# Designing an antibody against a Cellvibrio DUF4214 protein

The target is a DUF4214 domain-containing protein from Cellvibrio, possibly a single domain of it. Its site is mostly helical, mixing hydrophobic and charged side chains.

Target sequence: MPDSSGHPAQHQPKLLPVVRRVIQQLDALFIDCAGTSEAPWLADTYRYWLAGGRTGPSGLRHYVQALGAQLSTPEPRATFMQQAERVLIHLQSGYAN

Starting antibody Fv: VH: QVQLVQSGAEVKKPGSSVKVSCKASGGDLDIFELSWVRQAPGQGLEWMGWIFAMTEITNYAQKFQGRVIITADESSNTAYMELNSLKSEDTAVYYCAKRASAKPKEGGFSSQLAFDIWGQGTMVTVSS VL: DIVLTQTPLSLPVSLGDQASISCRSSQSLLNSNGNTFLHWYLQKPGQSPKLLIYKVSNRFSGVPDRFSGSGSGTDFTLKISRVEAEDLGVYFCSQSLNYDSKTFGAGTKLELK

In silico complex, binder last:
């Protein structure tokens, strides 16, 4: 998130470390699935998701959906969505406890 | 308002390494896709690779795979390009460049894969 | 790698002239979504490149309307309707069809006669 005042880092909450790590995992998974002909809009996906304001663990499903929508080929998209769901289920088990 | 400010010129011997920095101001590096592009004297521009700084996911041009390492440091809002095993043909001005942000559209983003903001360049001279 | 060939390499002009620069790609720059990933940059002496035109014909913010781009597939043209002193420098075309490969033309130097 860019600064909006005289270096308003104090007005811009940082991501939880666990959310940041999960996004790193999801982005890496996306790249593995995407192939060379797909544009990896990782920075734009992150920026748009961040602007939506739901940046806690519950917002990660929207991030997964945003990445998956960029995969136009059904088999890579299905593989990405399946493996991304495993990542989210593992995270949810950790927080539910 | 986003600016990219690079480290100063370097003189290196063959076989050594160089690490060039690119500090972002007026914006958060974590939301950028940042590329490194070099320009040898009297020659064209050559793309080396990109990084998404937030996740440090990288992709390198095949020519530089194995010799280039692109990294980012969130705490200093700075990206780095390290080029190893330098040769005289690596003498060039090295630029960092931000890819223009894409607009969302149904099913993804509209593509704008041009570089809209460039650093001032860092001259690296490799000579014995 | 996709090769971009620019012509001419040097283009002498008088102020007020129309200028035209050609870029030819070794393969089509059209992707499956109908976008053509050909861009133009201007580099003035001692400066970094600056974006002028993206995706063939779209002027970047702040670029005067005397600059226009056209073309399709493999053949592209940048035109300057009335050259001003601030337009002098080296023009590069660039392609970004695939995320893992970007290439540039060799440049066209726009200079005074």
């Amino acid at each position: 998130m860019p600064d909006s005042s005289g270096h308003p880092a104090q007005h811009q909450p940082k991501l939880l470390p666990v959310v940041r790590r999960v996004i790193q995992q999801l982005d890496a998974l996306f790249i593995d699935c995407a192939g060379t002909s797909e544009a990896p809009w990782l920075a734009d996906t992150y920026r748009y998701w961040l602007a939506g304001g739901r940046t806690g663990p519950s917002g990660l499903r929207h991030y997964v959906q945003a990445l998956g929508a960029q995969l136009s080929t059904p088999e890579p998209r299905a593989t990405f969505m399946q493996q991304a769901e495993r990542v989210l289920i593992h995270l949810q088990s950790g927080y539910a406890n | 308002q986003v600016q990219l400010v690079q480290s100063g010129a370097e003189v290196k011997k063959p076989g050594s390494s160089v690490k060039v920095s690119c500090k972002a101001s007026g914006g958060d590096l974590d939301i950028f896709e940042l590329s490194w592009v070099r320009q040898a004297p009297g020659q064209g521009l050559e793309w080396m690779g990109w990084i998404f700084a937030m996740t440090e996911i990288t992709n390198y041009a095949q020519k530089f795979q194995g010799r280039v390492i692109i990294t980012a440091d969130e705490s200093s809002n700075t990206a780095y390009m390290e080029l190893n095993s330098l040769k005289s043909e690596d003498t060039a001005v090295y630029y960092c460049a931000k890819r223009a942000s894409a607009k969302p559209k149904e099913g993804g983003f509209s593509s704008q894969l041009a570089f809209d903001i460039w650093g001032q360049g860092t001259m690296v001279t490799v000579s014995s | 790698d996709i090769v971009l060939t620019q012509t001419p390499l040097s283009l002498p002009v008088s102020l007020g002239d129309q200028a035209s620069i050609s870029c030819r790609s070794s393969q089509s720059l059209l992707n499956s979504n109908g976008n053509t990933f050909l861009h133009w940059y201007l580099q003035k002496p001692g400066q970094s490149p600056k974006l002028l035109i993206y995706k063939v014909s779209n002027r970047f913010s702040g670029v005067p309307d005397r600059f226009s781009g056209s073309g399709s597939g493999t053949d592209f043209t940048l035109k300057i309707s009335r050259v001003e002193a601030e337009d002098l420098g080296v023009y590069f075309c660039s392609q970004s069809l695939n995320y893992d490969s970007k290439t540039f033309g060799a440049g066209t130097k726009l200079e005074l006669k």

All structures and binding outcomes here are computed, and none is measured. Numbering runs sequentially along each chain. Antibody residues are marked heavy-chain or light-chain; unmarked residues are the target's. The parent is the best design so far, replaced only when a candidate ranks higher.

## Candidate 1

Problem: What does S to W at heavy-chain position 111 do?

Solution: The candidate ranks level with the parent. Serine touches W41, and tryptophan adds P40. The antibody shifts, however, losing contacts with I23, A28 and L42, which may offset its gains.

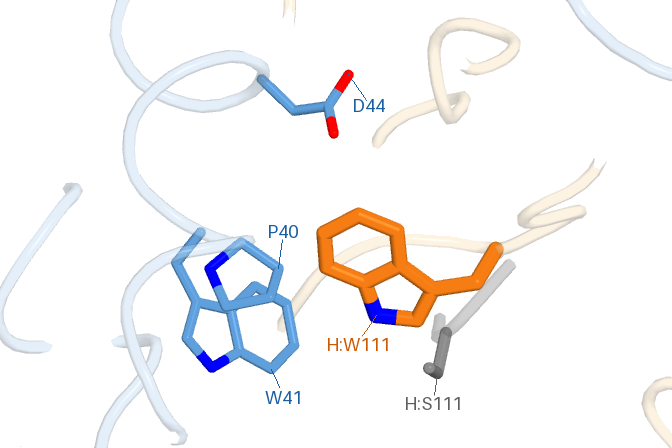
S to W at heavy-chain position 111, with the old side chain gray, the new orange, and target P40, W41 and D44 blue. In every panel, a dashed line is a polar contact in that particular model; the text counts only contacts that most of the models share.

## Candidate 2

Problem: How do heavy-chain I to V at position 31, R to E at 99 and S to D at 101 fare?

Solution: They rank far lower, and no reliable complex emerges. The parent's arginine forms a salt bridge with D44, so new acids nearby plausibly repel the target, though no substitution is isolated.

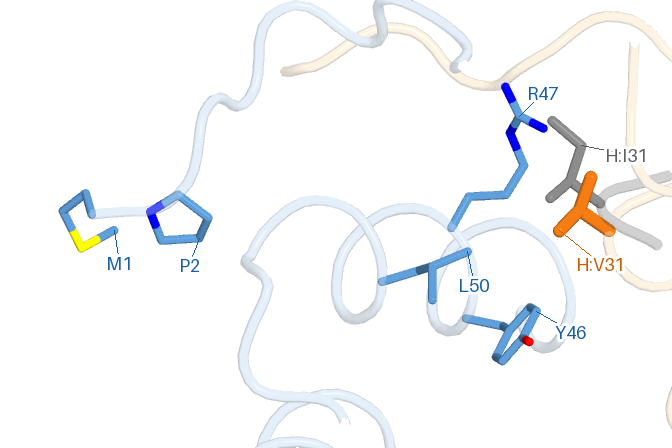
I to V at heavy-chain position 31, with Y46, R47 and L50.

## Candidate 3

Problem: What follows from Y to R at light-chain position 99?

Solution: The design ranks lower. Tyrosine rests against T36 and P40, while arginine keeps only P40. A flexible, charged side chain probably covers this uncharged patch less well than a ring.

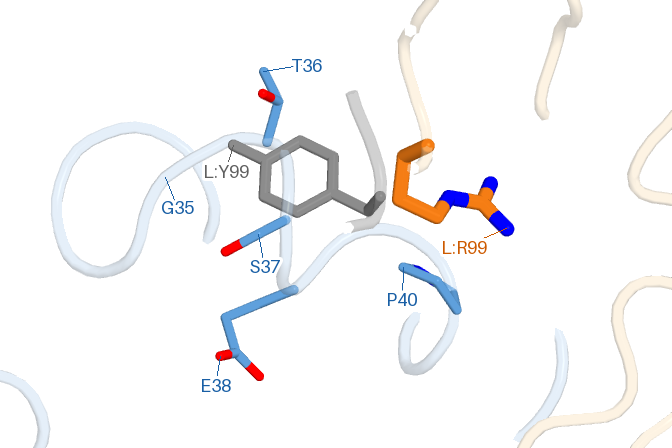
Y to R at light-chain position 99, with T36, S37 and P40.

## Candidate 4

Problem: What about S to V at heavy-chain position 111?

Solution: The rank is essentially unchanged. Like tryptophan, valine keeps W41 and reaches P40, but the antibody moves, trading contacts elsewhere and losing a backbone hydrogen bond between heavy-chain M54 and R20.

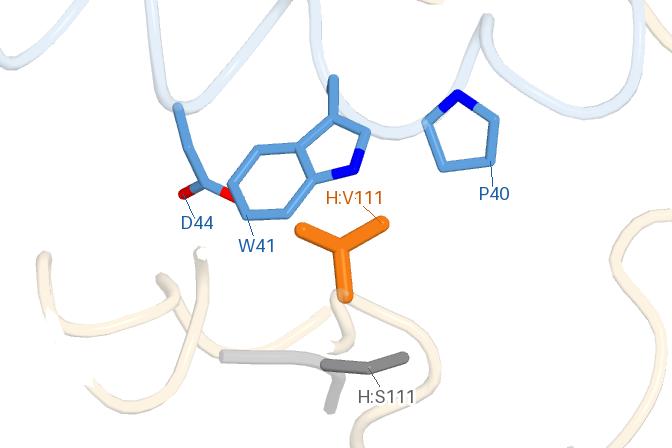
S to V at heavy-chain position 111, with P40, W41 and D44.

## Candidate 5

Problem: How does F to V at heavy-chain position 52 compare?

Solution: It ranks higher and becomes the parent. Valine retains the contacts with L42 and A43 but gives up Y46. Heavy-chain T55 gains a hydrogen bond to D27, and heavy-chain D28 a salt bridge to K14. The smaller hydrophobic side chain may let the surrounding loops settle better.

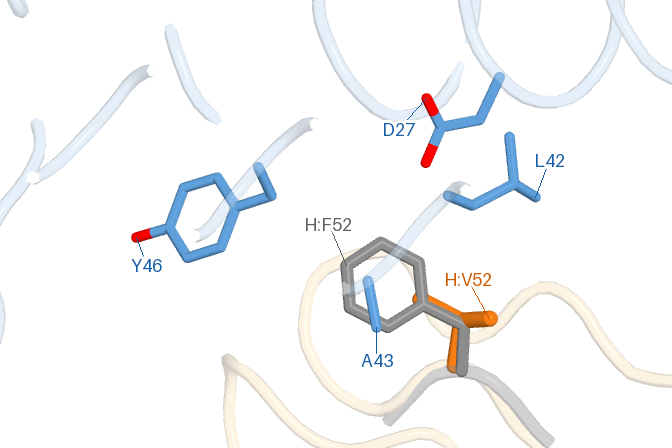
F to V at heavy-chain position 52, with L42, A43 and Y46.

## Candidate 6

Problem: What does S to T at heavy-chain position 111 do?

Solution: This candidate ranks higher and is carried forward. Threonine adds P40 to serine's W41 contact, and as the antibody shifts, heavy-chain R99 hydrogen-bonds to the P40 backbone. Tryptophan and valine do likewise on the earlier parent without benefit, so these contacts alone do not explain the gain.

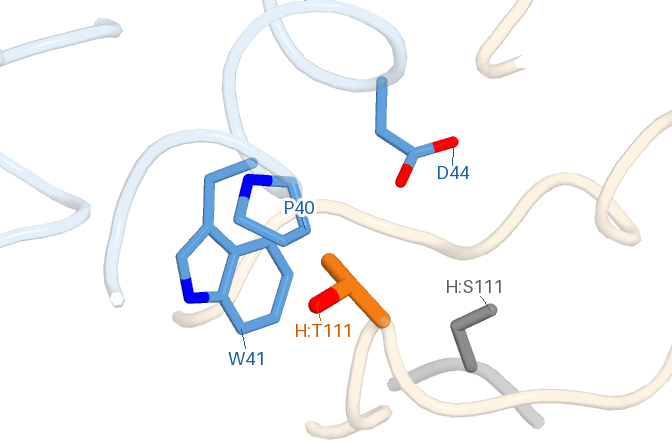
S to T at heavy-chain position 111, with P40, W41 and D44.

## Candidate 7

Problem: Where does P to Y at heavy-chain position 104 rank?

Solution: Lower than the parent. Both residues lie against Y48, and neighbours even gain contacts, so the contacts leave the drop unexplained. Proline's rigidity may help shape this loop.

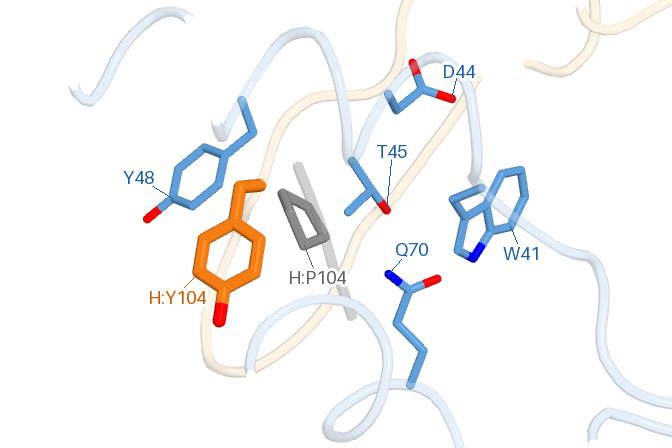
P to Y at heavy-chain position 104, with D44, Y48 and Q70.

## Candidate 8

Problem: What comes of heavy-chain I to T at position 31, T to S at 55 and F to L at 109?

Solution: Together they rank higher, giving a new parent. Threonine keeps isoleucine's contacts with Y46 and R47. Serine still meets D27 but loses the hydrogen bond and the Q24 contact. Leucine, like phenylalanine, only grazes W41. Heavy-chain V52 regains L42, which may help, but no single substitution can be credited.

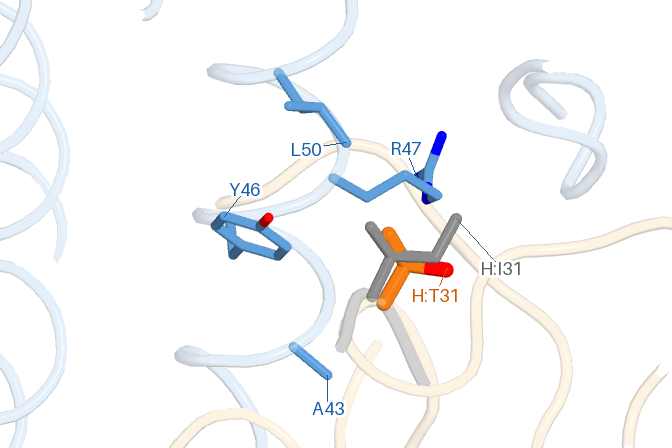
I to T at heavy-chain position 31, with Y46 and R47.

## Candidate 9

Problem: How does S to R at heavy-chain position 101 fare?

Solution: It ranks about the same. Both residues touch R47. Arginine brings like charges together, yet without evident cost, perhaps because water screens them.

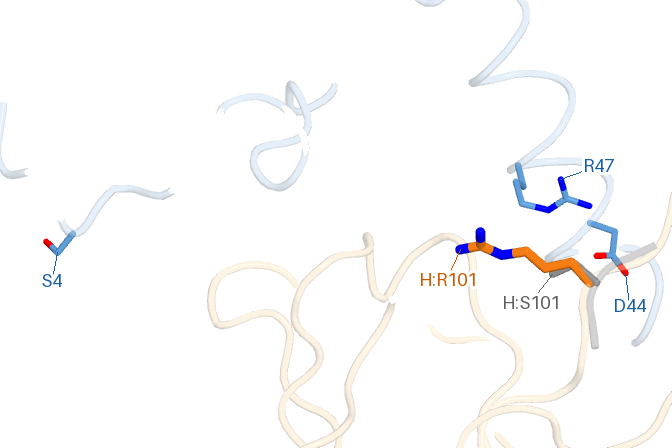
S to R at heavy-chain position 101, with D44 and R47.

## Candidate 10

Problem: What happens with heavy-chain D to T at position 30 and V to A at 52, plus light-chain Y to F at 99?

Solution: The combination ranks far lower. Threonine cannot keep aspartate's salt bridge to R20, alanine loses A43, and phenylalanine exchanges S37 for A39 and P40. The antibody shifts, and heavy-chain E74 switches its salt bridge from K14 to R20. Lost charge pairing and thinner packing may both contribute.

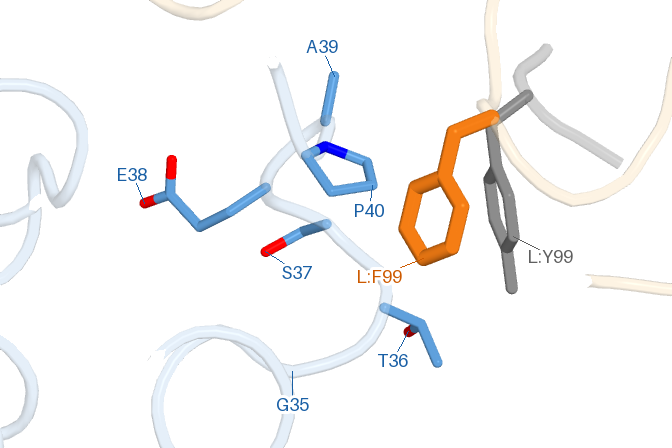
Y to F at light-chain position 99, with T36, S37, A39 and P40.

## Candidate 11

Problem: What about E to L at heavy-chain position 33?

Solution: The rank holds steady. Leucine sits against P40, which glutamate only brushes. Meanwhile heavy-chain V52 trades L42 for A39 and heavy-chain E74 loses its K14 salt bridge, possibly cancelling any benefit.

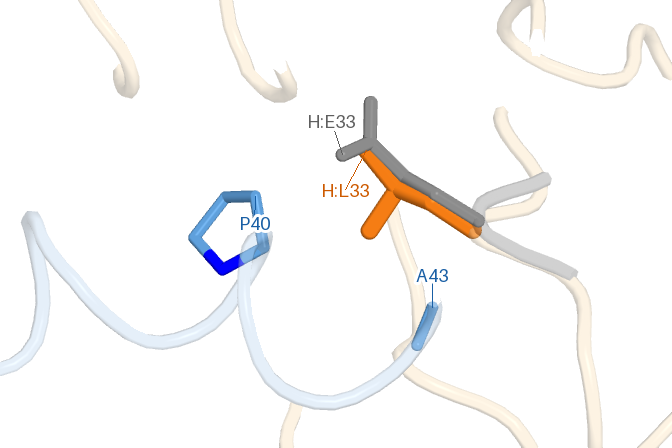
E to L at heavy-chain position 33, with P40 and A43.

## Candidate 12

Problem: How do heavy-chain S to D at position 101, A to Q at 102 and L to V at 113 compare?

Solution: They rank alongside the parent. Aspartate adds a salt bridge to R47 but approaches the negative D44. Glutamine keeps alanine's backbone hydrogen bonds and adds its own to D44, while heavy-chain position 113 stays without lasting contact. Lost packing on P40 and Y48 may balance the polar gains.

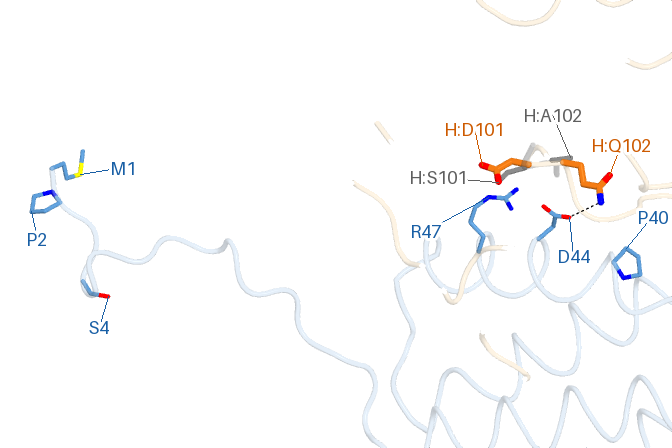
Heavy-chain S to D at position 101 and A to Q at 102, with D44 and R47.

## Candidate 13

Problem: What follows from heavy-chain S to F at position 55, A to H at 102 and K to W at 103?

Solution: The result ranks far lower, with no dependable placement on the target. In the parent, serine meets D27, alanine's backbone bonds to D44 and R47, and lysine lies against Y48. Bulky rings may crowd these spots, but their separate effects are unknown.

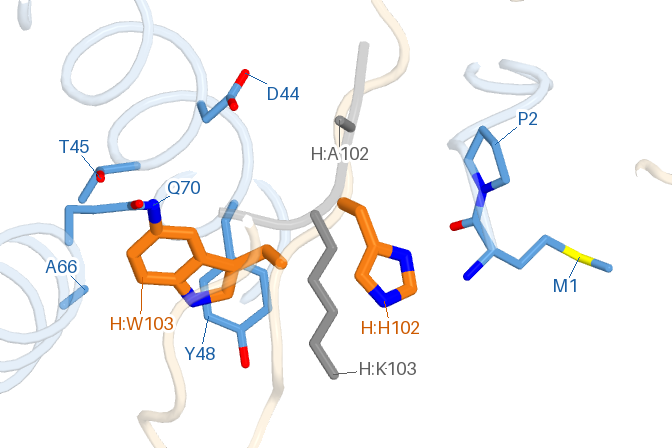
Heavy-chain A to H at position 102 and K to W at 103, with D44, Y48 and Q70.

## Candidate 14

Problem: Where do heavy-chain T to A at position 31, R to E at 99 and S to F at 110 rank?

Solution: Far lower than the parent. Alanine still touches Y46 and R47, and phenylalanine, like serine, stays peripheral. Glutamate loses arginine's bonds to D44 and P40, and in the shifted complex heavy-chain A102 loses its backbone hydrogen bonds. Candidate 2 shares this charge reversal, making it the likeliest cause, though it is never tested alone.

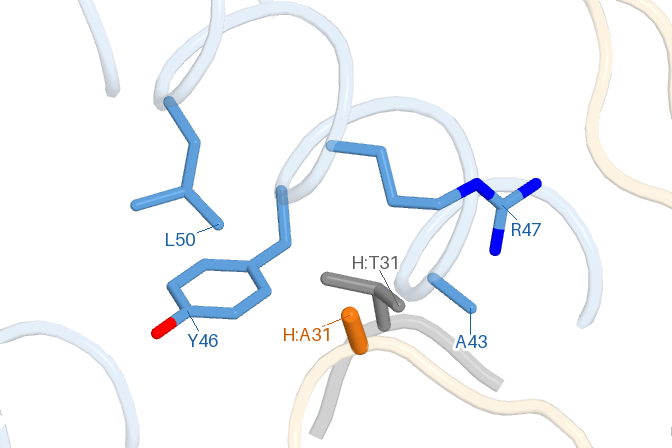
T to A at heavy-chain position 31, with Y46 and R47.

## Candidate 15

Problem: What comes of heavy-chain T to V at position 31, A to S at 102 and G to H at 108?

Solution: The candidate ranks about even. Valine preserves contact with Y46 and R47, serine adds a hydrogen bond to D44, and histidine lacks even glycine's glancing touch on W41. As in candidate 12, extra bonding to D44 comes with lost P40 packing and no net gain.

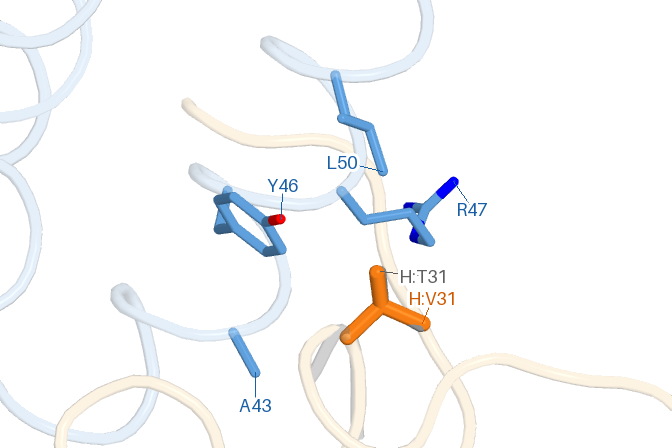
T to V at heavy-chain position 31, with Y46 and R47.

## Candidate 16

Problem: What does S to Y at heavy-chain position 110 do?

Solution: It leaves the rank much as it is. Serine only skims W41 and tyrosine makes no lasting contact, suggesting that this side chain contributes little.

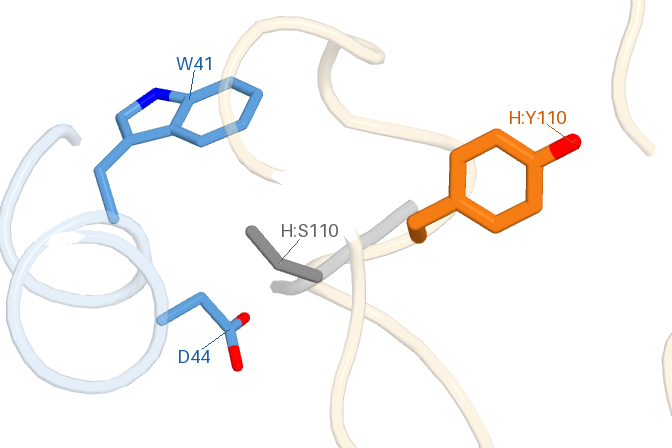
S to Y at heavy-chain position 110, with W41 and D44.

## Candidate 17

Problem: How does T to S at heavy-chain position 111 fare?

Solution: It ranks level, so the parent keeps threonine. Serine only brushes P40, whereas threonine presses against P40 and W41. The advantage seen in candidate 6 may therefore depend on the surrounding sequence.

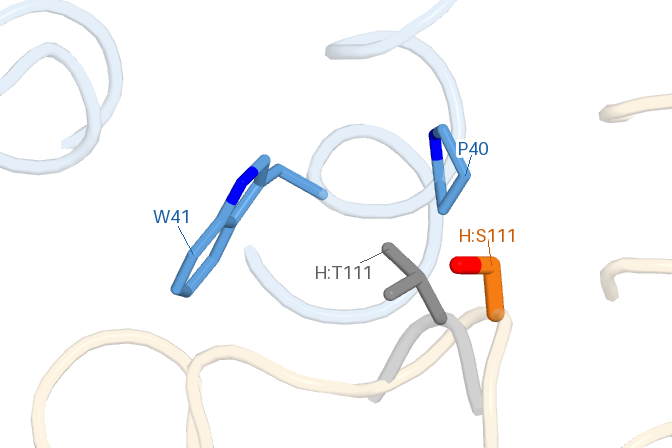
T to S at heavy-chain position 111, with P40 and W41.

## What the target wants

Candidate 8 is the overall best, ranking far higher than the start, with a confidently predicted interface. It carries heavy-chain I to T at position 31, F to V at 52, T to S at 55, F to L at 109 and S to T at 111.

Final sequence: VH: QVQLVQSGAEVKKPGSSVKVSCKASGGDLDTFELSWVRQAPGQGLEWMGWIVAMSEITNYAQKFQGRVIITADESSNTAYMELNSLKSEDTAVYYCAKRASAKPKEGGLSTQLAFDIWGQGTMVTVSS VL: DIVLTQTPLSLPVSLGDQASISCRSSQSLLNSNGNTFLHWYLQKPGQSPKLLIYKVSNRFSGVPDRFSGSGSGTDFTLKISRVEAEDLGVYFCSQSLNYDSKTFGAGTKLELK

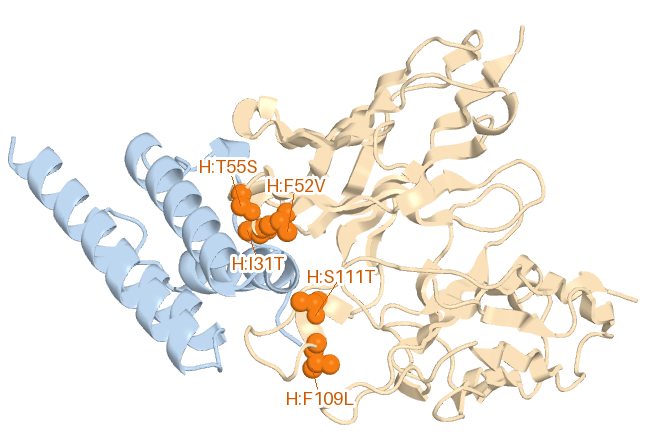
The final complex, with the target pale blue, the antibody pale orange and side chains that differ from the start as orange spheres.

The predictions favor complementary charges: heavy-chain R99 against D44 and, less certainly, heavy-chain D30 against R20 and framework heavy-chain E74 against K14. Around these they favor hydrophobic packing, with heavy-chain W50 on A39 and P40, compact heavy-chain V52 on L42 and A43, and heavy-chain M54 on I23 and Y46. Heavy-chain A102 supplies backbone hydrogen bonds to D44 and R47. Proline is preferred to tyrosine at heavy-chain position 104, and tyrosine to arginine at light-chain position 99. Small polar residues suit heavy-chain positions 31, 55 and 111, though none is shown to be essential.

The predictions disfavor combinations that put an acid at heavy-chain position 99, remove the heavy-chain D30 charge while shrinking heavy-chain V52, or place bulky rings together at heavy-chain positions 55, 102 and 103. Extra contacts alone do not reliably improve predicted binding.